Scientist: The target is a bacterial stress protein, with this sequence: MVEHLVILKFKPGTTSEQLETFLESAWGLRDKIEGIVDLSAGANYTERSQGFTHGVCVRFTDKAALDHYLPHPAHVEVVENCIKPIVDDIIVIDYEF

The starting nanobody, numbered sequentially along its chain, is: QVQLVESGGGLVQPGGSLRLSCAASGSVGSIHRMGWYRQAPGEQRESVASMSYYGETKYADSVKGRFTISRDNAKNTVALQMNSLKPEDTAVYYCHARLLIYDSLDDYWGQGTQVTVSS

A model of the two together, with the target as the first chain:
Amino acid sequence: MVEHLVILKFKPGTTSEQLETFLESAWGLRDKIEGIVDLSAGANYTERSQGFTHGVCVRFTDKAALDHYLPHPAHVEVVENCIKPIVDDIIVIDYEF
Amino acid sequence: QVQLVESGGGLVQPGGSLRLSCAASGSVGSIHRMGWYRQAPGEQRESVASMSYYGETKYADSVKGRFTISRDNAKNTVALQMNSLKPEDTAVYYCHARLLIYDSLDDYWGQGTQVTVSS
Repeated sequence: MVEHLVILKFKPGTTSEQLETFLESAWGLRDKIEGIVDLSAGANYTERSQGFTHGVCVRFTDKAALDHYLPHPAHVEVVENCIKPIVDDIIVIDYEF
Repeated sequence: QVQLVESGGGLVQPGGSLRLSCAASGSVGSIHRMGWYRQAPGEQRESVASMSYYGETKYADSVKGRFTISRDNAKNTVALQMNSLKPEDTAVYYCHARLLIYDSLDDYWGQGTQVTVSS
């Protein structure tokens, strides 16, 4: 299996509506893309994140499923419409288990 | 997969002006942020100015009011108009681009262009 971990920092002035849209759209990917074993997304509730406020965790069956997910039109739509306008920084970790 | 090419550096007298330009080429989507860093001999590379795809600008305090960044998203170019140049502005200036490739931010750097401010 592959774990795809994404943490995000957003620009000052990002609205609650923009963040809700981002989270709803990220959760919606679960039903739109083959090879996803599980998906979660949420707002950080602790103070240890160095300004990163949100996370997305996507579990895939294998590396090929991750490679299919990245360019998938549904994922690209979320990135272009919901992330790119408001993102300040992203850290990504991918690992096999 | 992305190449950044700088131009416009050179030798100029104190109080003079230069315009740096940078073009991004290769297979790119939208470039999230473009800008300029500089490094003087014996110093760390520092941010000078940058502009997001949507026009948000950031400037180092040392250059505010003297430098102006501009960007052409259709041509994937960024320019830095440098006015009222001081000897302290002498450095190698590097073009920088941050690309959002799917859900990852990747950084690309140019080779650098020398700016020398001396009498």

Colleague: All structures and outcomes here are computed predictions, not experimental measurements.

Scientist: The first trial combines Tyr54Ile and Glu56Ile in CDR2 with Tyr102Arg in CDR3. What do the old residues touch?

Colleague: Tyr54 rests on target Pro85, Glu56 grazes target Lys11, and Tyr102 lies against the target's Leu70, Pro71 and Val76. The combination is predicted to be damaging, and no reliable pose emerges. Arginine may suit that nonpolar patch poorly, but any of the edits could be responsible.

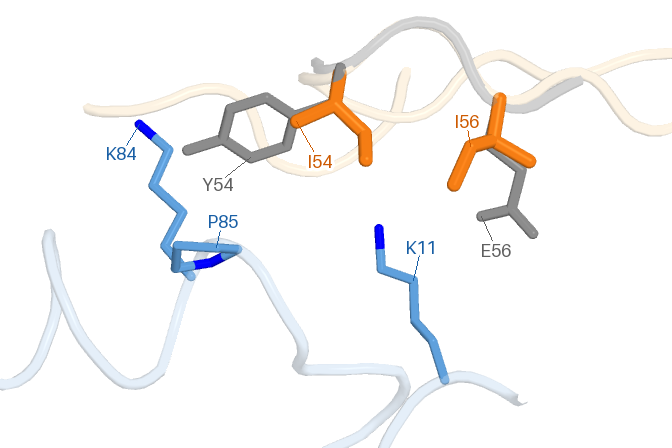
Tyr54Ile and Glu56Ile, overlaid on the earlier pose near target Lys11, Lys84 and Pro85, with old side chains gray, new ones orange and target residues blue. Here and below, any dashes link polar atoms that lie close in one sampled model; a bond that most other predictions lack is treated as absent in the text.

Scientist: What about Tyr102Ser alone?

Colleague: It removes the ring covering target Leu70, Pro71 and Val76. This is predicted to be damaging, leaving the nanobody's placement uncertain. Serine is probably too small and polar to cover that patch.

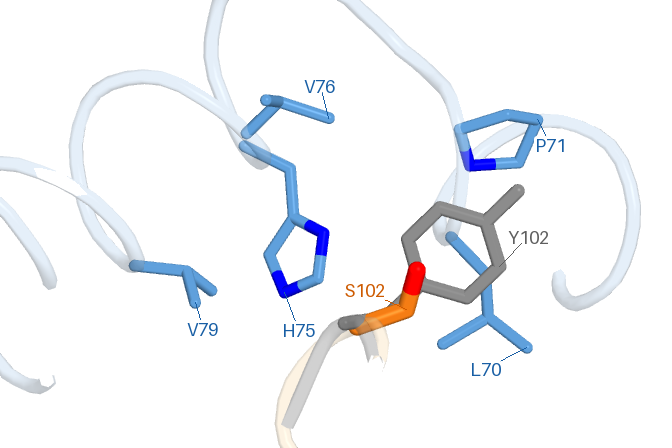
Tyr102Ser beside target Leu70, Pro71 and Val76.

Scientist: And Tyr54Phe with Glu56Trp?

Colleague: These replace the residues meeting target Pro85 and, lightly, Lys11. The pair is predicted to be damaging, with no dependable pose. Phenylalanine only drops a hydroxyl, so I suspect the bulky tryptophan, though neither edit is isolated.

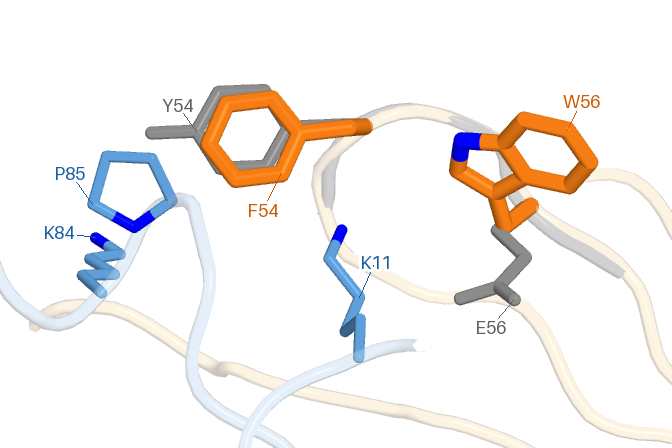
Tyr54Phe and Glu56Trp, overlaid on the earlier pose near target Lys11 and Pro85.

Scientist: Next comes Ser30Ile in CDR1, with Leu100Val in CDR3.

Colleague: Ser30 hydrogen-bonds to target Lys84, while Leu100 sits against that lysine and target Val79. Together the edits are predicted to be damaging, and the model cannot settle on a complex. Isoleucine cannot make serine's hydrogen bond and valine has less reach than leucine; either might matter.

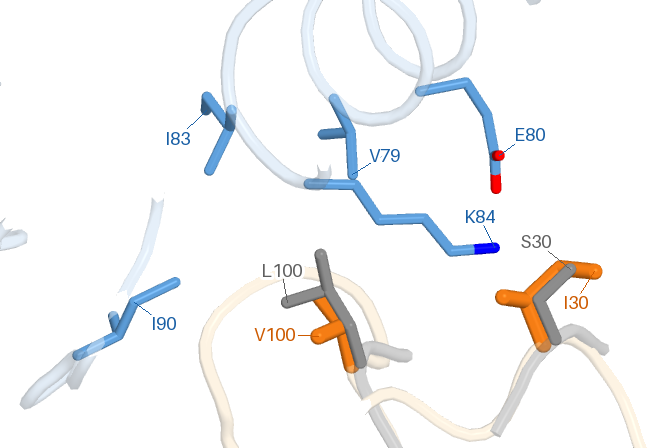
Ser30Ile and Leu100Val, overlaid on the earlier pose near target Val79 and Lys84.

Scientist: How does Asp103Phe fare?

Colleague: Asp103, in CDR3, hydrogen-bonds to the target's His4 and His75 and also leans on His75. Replacing it is predicted to be damaging. No convincing pose remains, plausibly because the histidines favor a compact polar partner over a nonpolar ring.

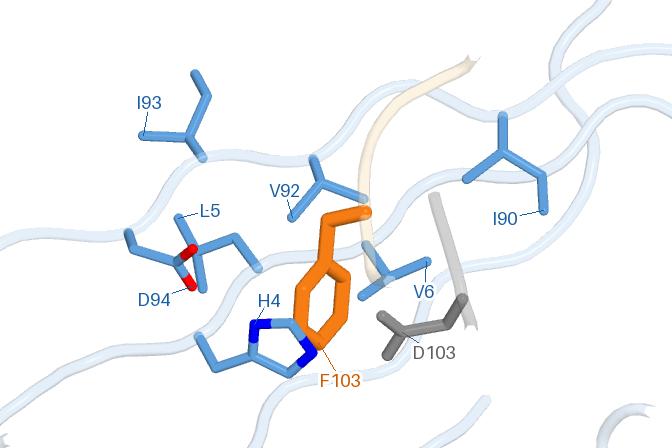
Asp103Phe, overlaid on the earlier pose near target His4, Val6 and Val92.

Scientist: Leu105Ala?

Colleague: This CDR3 leucine nestles against Asp89 and Ile90 on a target strand. Trimming it is predicted to be damaging, and the docking becomes uncertain. A methyl group probably cannot fill the space beside Ile90.

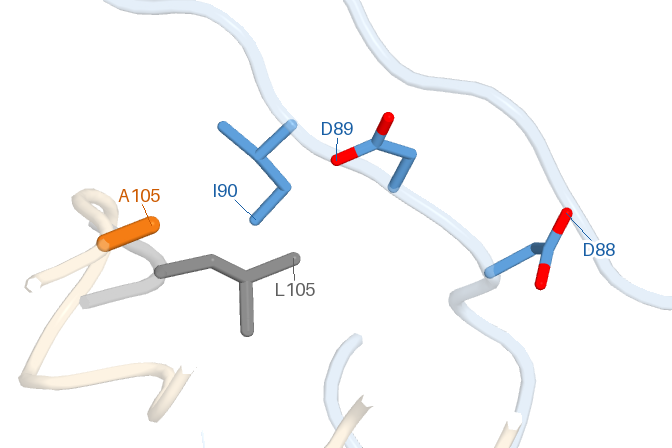
Leu105Ala beside target Asp89 and Ile90.

Scientist: What happens with Ser30Leu by itself?

Colleague: It replaces the hydroxyl bonded to target Lys84. The edit is predicted to be damaging, again without a trustworthy pose. A larger, greasy side chain may fit badly beside the lysine's charged tip.

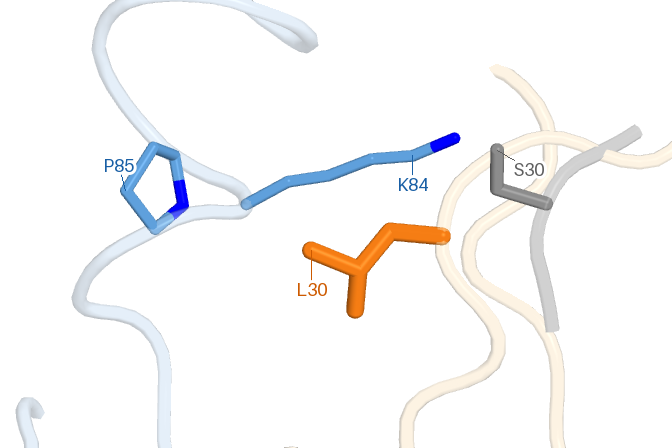
Ser30Leu beside target Lys84 and Pro85.

Scientist: And Tyr54Ala by itself?

Colleague: That removes the ring resting on target Pro85. It is predicted to be strongly advantageous and becomes the baseline. Ala54 makes no lasting target contact, but the binder's Ser30 now also nestles against target Lys84. Perhaps the tyrosine keeps the neighboring loops from seating well; a residue can touch the target without helping.

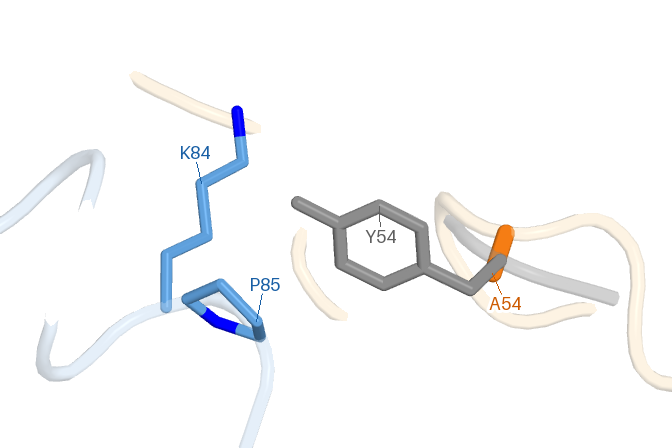
Tyr54Ala beside target Lys84 and Pro85.

Scientist: With Ala54 in place, what about Tyr102Ser plus Ser104Phe?

Colleague: Tyr102 now covers target Leu70 and Pro71, and its CDR3 neighbor Ser104 just brushes target Val92. This pair is predicted to be severely damaging, with no reliable pose. Tyr102Ser is harmful alone, so it could explain the result, which says little about Phe104.

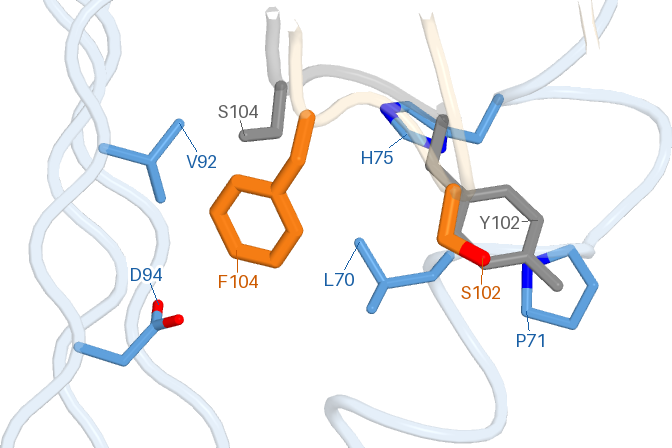
Tyr102Ser and Ser104Phe, overlaid on the earlier pose near target Leu70, Pro71 and Val92.

Scientist: What does His32Trp do in CDR1?

Colleague: In this baseline, His32 only skims target Val87 and Asp88. Enlarging it is predicted to be very damaging, and the complex is left unresolved. The histidine's light contacts don't explain that, though there may be too little room for tryptophan.

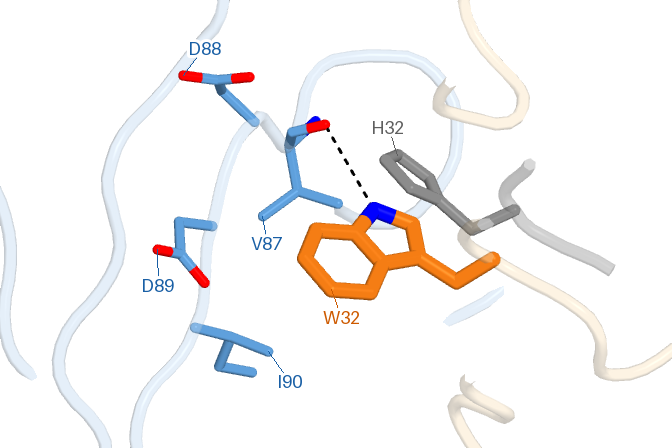
His32Trp beside target Val87 and Asp88.

Scientist: Then Leu100Tyr?

Colleague: Leu100 lies against target Val79 and Lys84. The swap is predicted to be tolerated, with no real gain, so the baseline keeps leucine. Tyr100 retains Lys84 and trades Val79 for target Val87. Meanwhile, the binder's His32 hydrogen-bonds to the backbone of target Asp88, and its Ser104 settles on target Val92. The site seems to accept either sizable side chain.

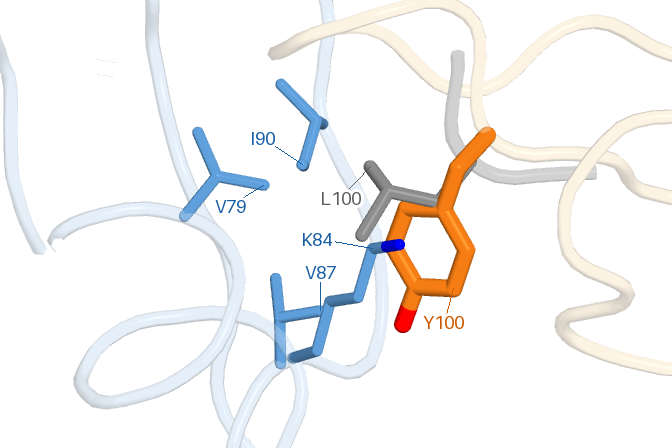
Leu100Tyr among target Val79, Lys84 and Val87.

Scientist: How about Ser30Tyr?

Colleague: Ser30 both hydrogen-bonds to target Lys84 and presses against it. Tyrosine here is predicted to be highly damaging and yields no credible pose. It has a hydroxyl too, so, taken with isoleucine and leucine, it suggests that hydrophobic bulk is the trouble.

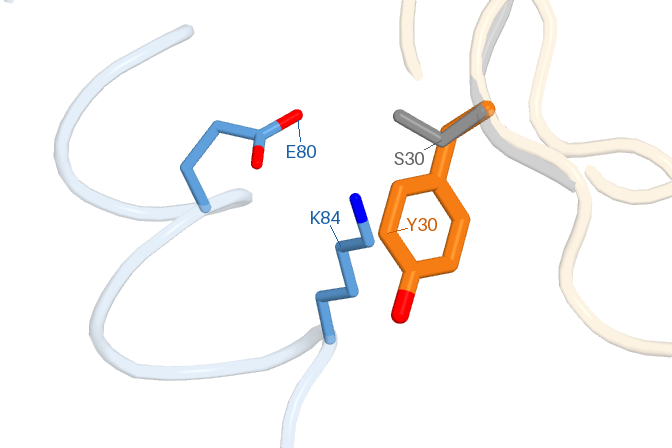
Ser30Tyr, overlaid on the earlier pose near target Glu80 and Lys84.

Scientist: The next trial pairs Ala54Asp with Lys58Arg, both in CDR2.

Colleague: Neither old residue has a persistent target contact. The pair is predicted to be strongly advantageous, and both edits enter the baseline. Arg58 forms a salt bridge with target Asp88, Asp54 grazes target Lys11, and the binder's Glu56 gains a salt bridge to that lysine. In exchange, Ser30 lets go of target Lys84, and Asp103 loses its hydrogen bond to target His75. Better charge matching is a likely reason, but the credit cannot be divided between the edits.

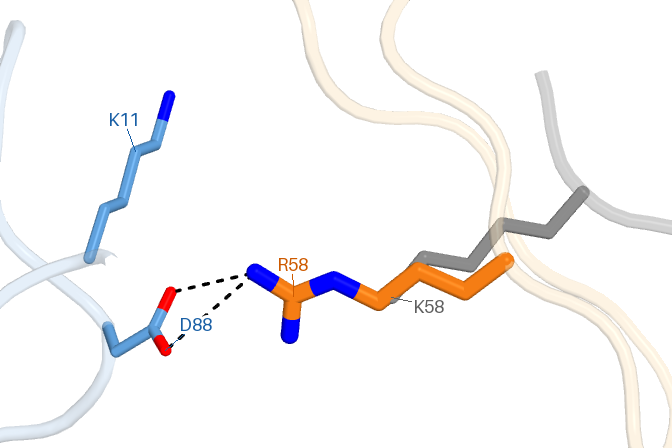
Lys58Arg with target Lys11 and Asp88.

Scientist: What about Asp54Tyr, Arg58Glu and Arg98Ala together?

Colleague: Asp54 brushes target Lys11, Arg58 pairs with target Asp88, and Arg98 in CDR3 pairs with target Asp89. The set is predicted to be severely damaging, and no dependable pose survives. It removes the positive partners of both aspartates, introduces an acid nearby and restores the bulk at position 54, all of which could contribute.

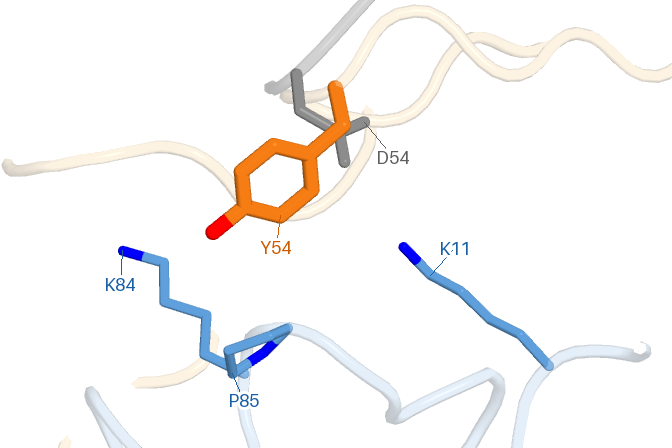
Asp54Tyr near target Lys11, Lys84 and Pro85.

Scientist: And Glu56Gln?

Colleague: Glu56 holds the salt bridge to target Lys11. Neutralizing it is predicted to be tolerated, changing little, and the baseline keeps glutamate. Gln56 makes only glancing contact with the lysine. The bridge therefore seems dispensable, at least with a polar replacement of similar size.

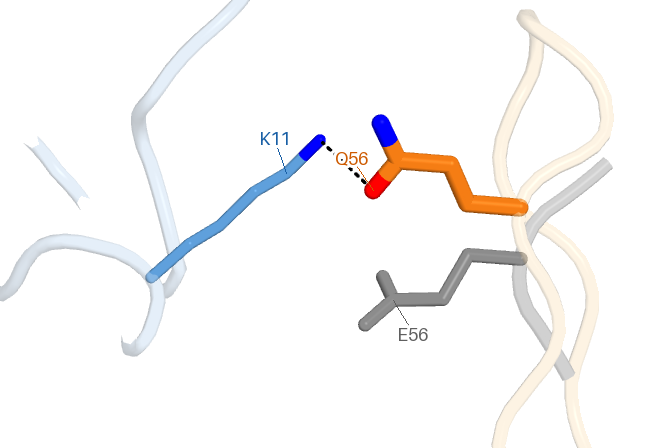
Glu56Gln beside target Lys11.

Scientist: Now Ser30Asn, Ser104Phe and Asp106Glu.

Colleague: Ser30 and the CDR3 residue Asp106 have no stable target contact in this baseline, and Ser104 lightly touches target Val92. The combination is predicted to be advantageous, so all three edits carry forward. Phe104 packs against Val92, while Asn30 and Glu106 make no lasting contact. Covering the nonpolar valine is a plausible reason, although no variant isolates it.

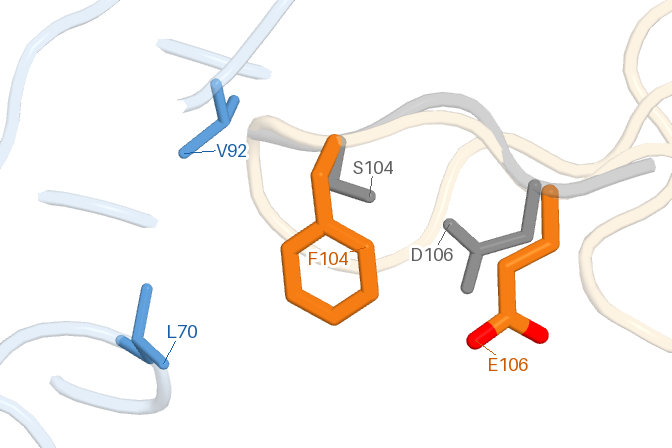
Ser104Phe and Asp106Glu, with target Leu70 and Val92.

Scientist: What follows from Arg58Tyr, Tyr102Phe and Asp103Val?

Colleague: Arg58 bridges to target Asp88, Tyr102 covers target Leu70 and Pro71, and Asp103 bonds to target His4 while leaning on His75. These edits are predicted to be heavily damaging. The pose shifts, Tyr58 loses steady contact, and the binder's His32 gives up a hydrogen bond to the backbone of target Lys84. Phe102 keeps the patch and adds target Val76, but Val103 merely skims both histidines and nearby nonpolar target residues. The lost polar interactions are the likelier cause.

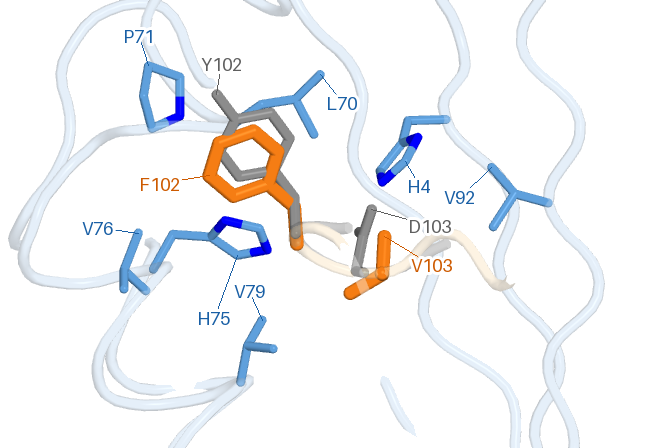
Tyr102Phe and Asp103Val near target His4, Leu70, Pro71 and His75.

Scientist: What about Tyr53Arg in CDR2?

Colleague: Tyr53 lies against target Lys84. The change is predicted to be very damaging. Arg53 still lies there, but brings positive charge close to the lysine, so repulsion is a likely cause. The binder's His32 switches its backbone partner from target Lys84 to Val87. An uneasy approach between the binder's Arg33 and target Lys11, both positive, disappears, apparently without compensating.

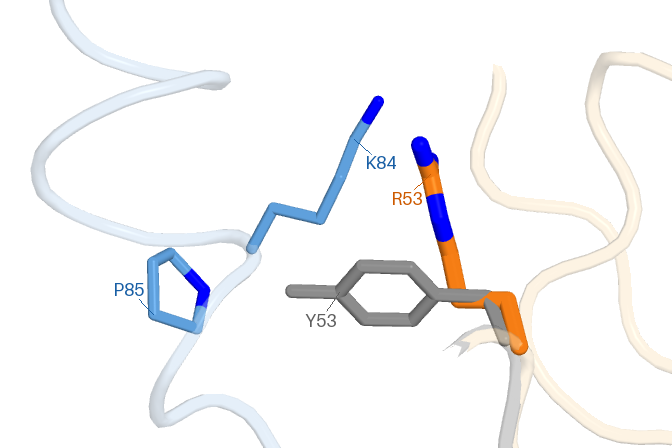
Tyr53Arg beside target Lys84 and Pro85.

Scientist: And Arg58His with Tyr102Trp and Phe104Ile?

Colleague: The old residues meet the target at Asp88, at Leu70 and Pro71, and at Val92, respectively. This trial is predicted to be severely damaging, with no settled pose. Histidine is shorter than arginine and mostly neutral, and the other edits reshape the nonpolar surface of CDR3, so the cause cannot be singled out.

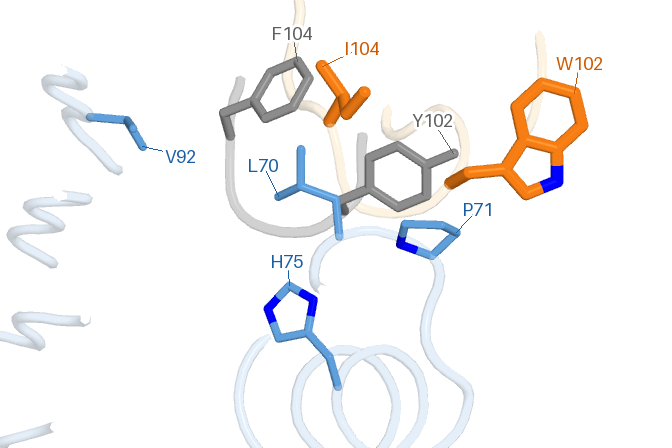
Tyr102Trp and Phe104Ile, overlaid on the earlier pose near target Leu70, Pro71 and Val92.

Scientist: Which design comes out best overall?

Colleague: The baseline carrying Ser30Asn, Tyr54Asp, Lys58Arg, Ser104Phe and Asp106Glu. It is predicted to be far better than the start, with a confidently modelled interface. Its sequence is: QVQLVESGGGLVQPGGSLRLSCAASGSVGNIHRMGWYRQAPGEQRESVASMSYDGETRYADSVKGRFTISRDNAKNTVALQMNSLKPEDTAVYYCHARLLIYDFLEDYWGQGTQVTVSS

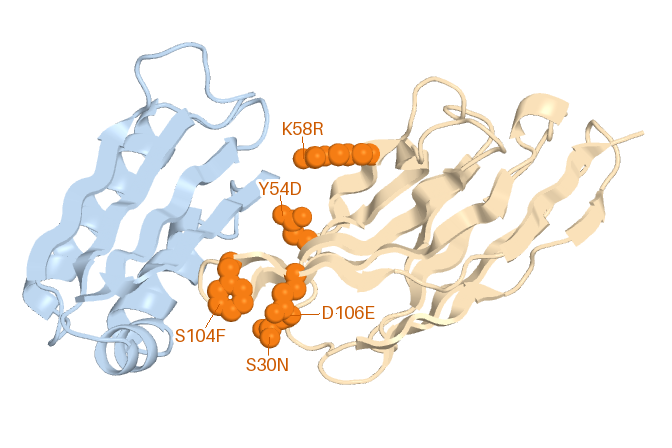
The final complex, with the target pale blue, the binder pale orange and side chains that differ from the start as orange spheres.

Scientist: So what does this target want from a binder?

Colleague: The predictions favor a CDR3 that covers its nonpolar surfaces: an aromatic residue at 102 over target Leu70 and Pro71, leucine at 105 against Ile90, and leucine or tyrosine at 100 near Lys84. Phe104 on target Val92 probably helps.

Around that, they favor matched polar partners. The binder's Asp103 meets target His4 and His75, while its Arg58 and Arg98 pair with target Asp88 and Asp89, though the arginines' importance is inferred from combined edits. Near target Lys84, His32 bonds to the backbone and Tyr53 supplies an uncharged ring. Facing target Lys11, position 54 does best small, as alanine or aspartate, and 56 accepts glutamate or glutamine.

On the binder, the predictions argue against hydrophobic bulk at 30 or 54, tryptophan at 32, positive charge at 53, a nonpolar residue at 103, and very small side chains at 102 or 105.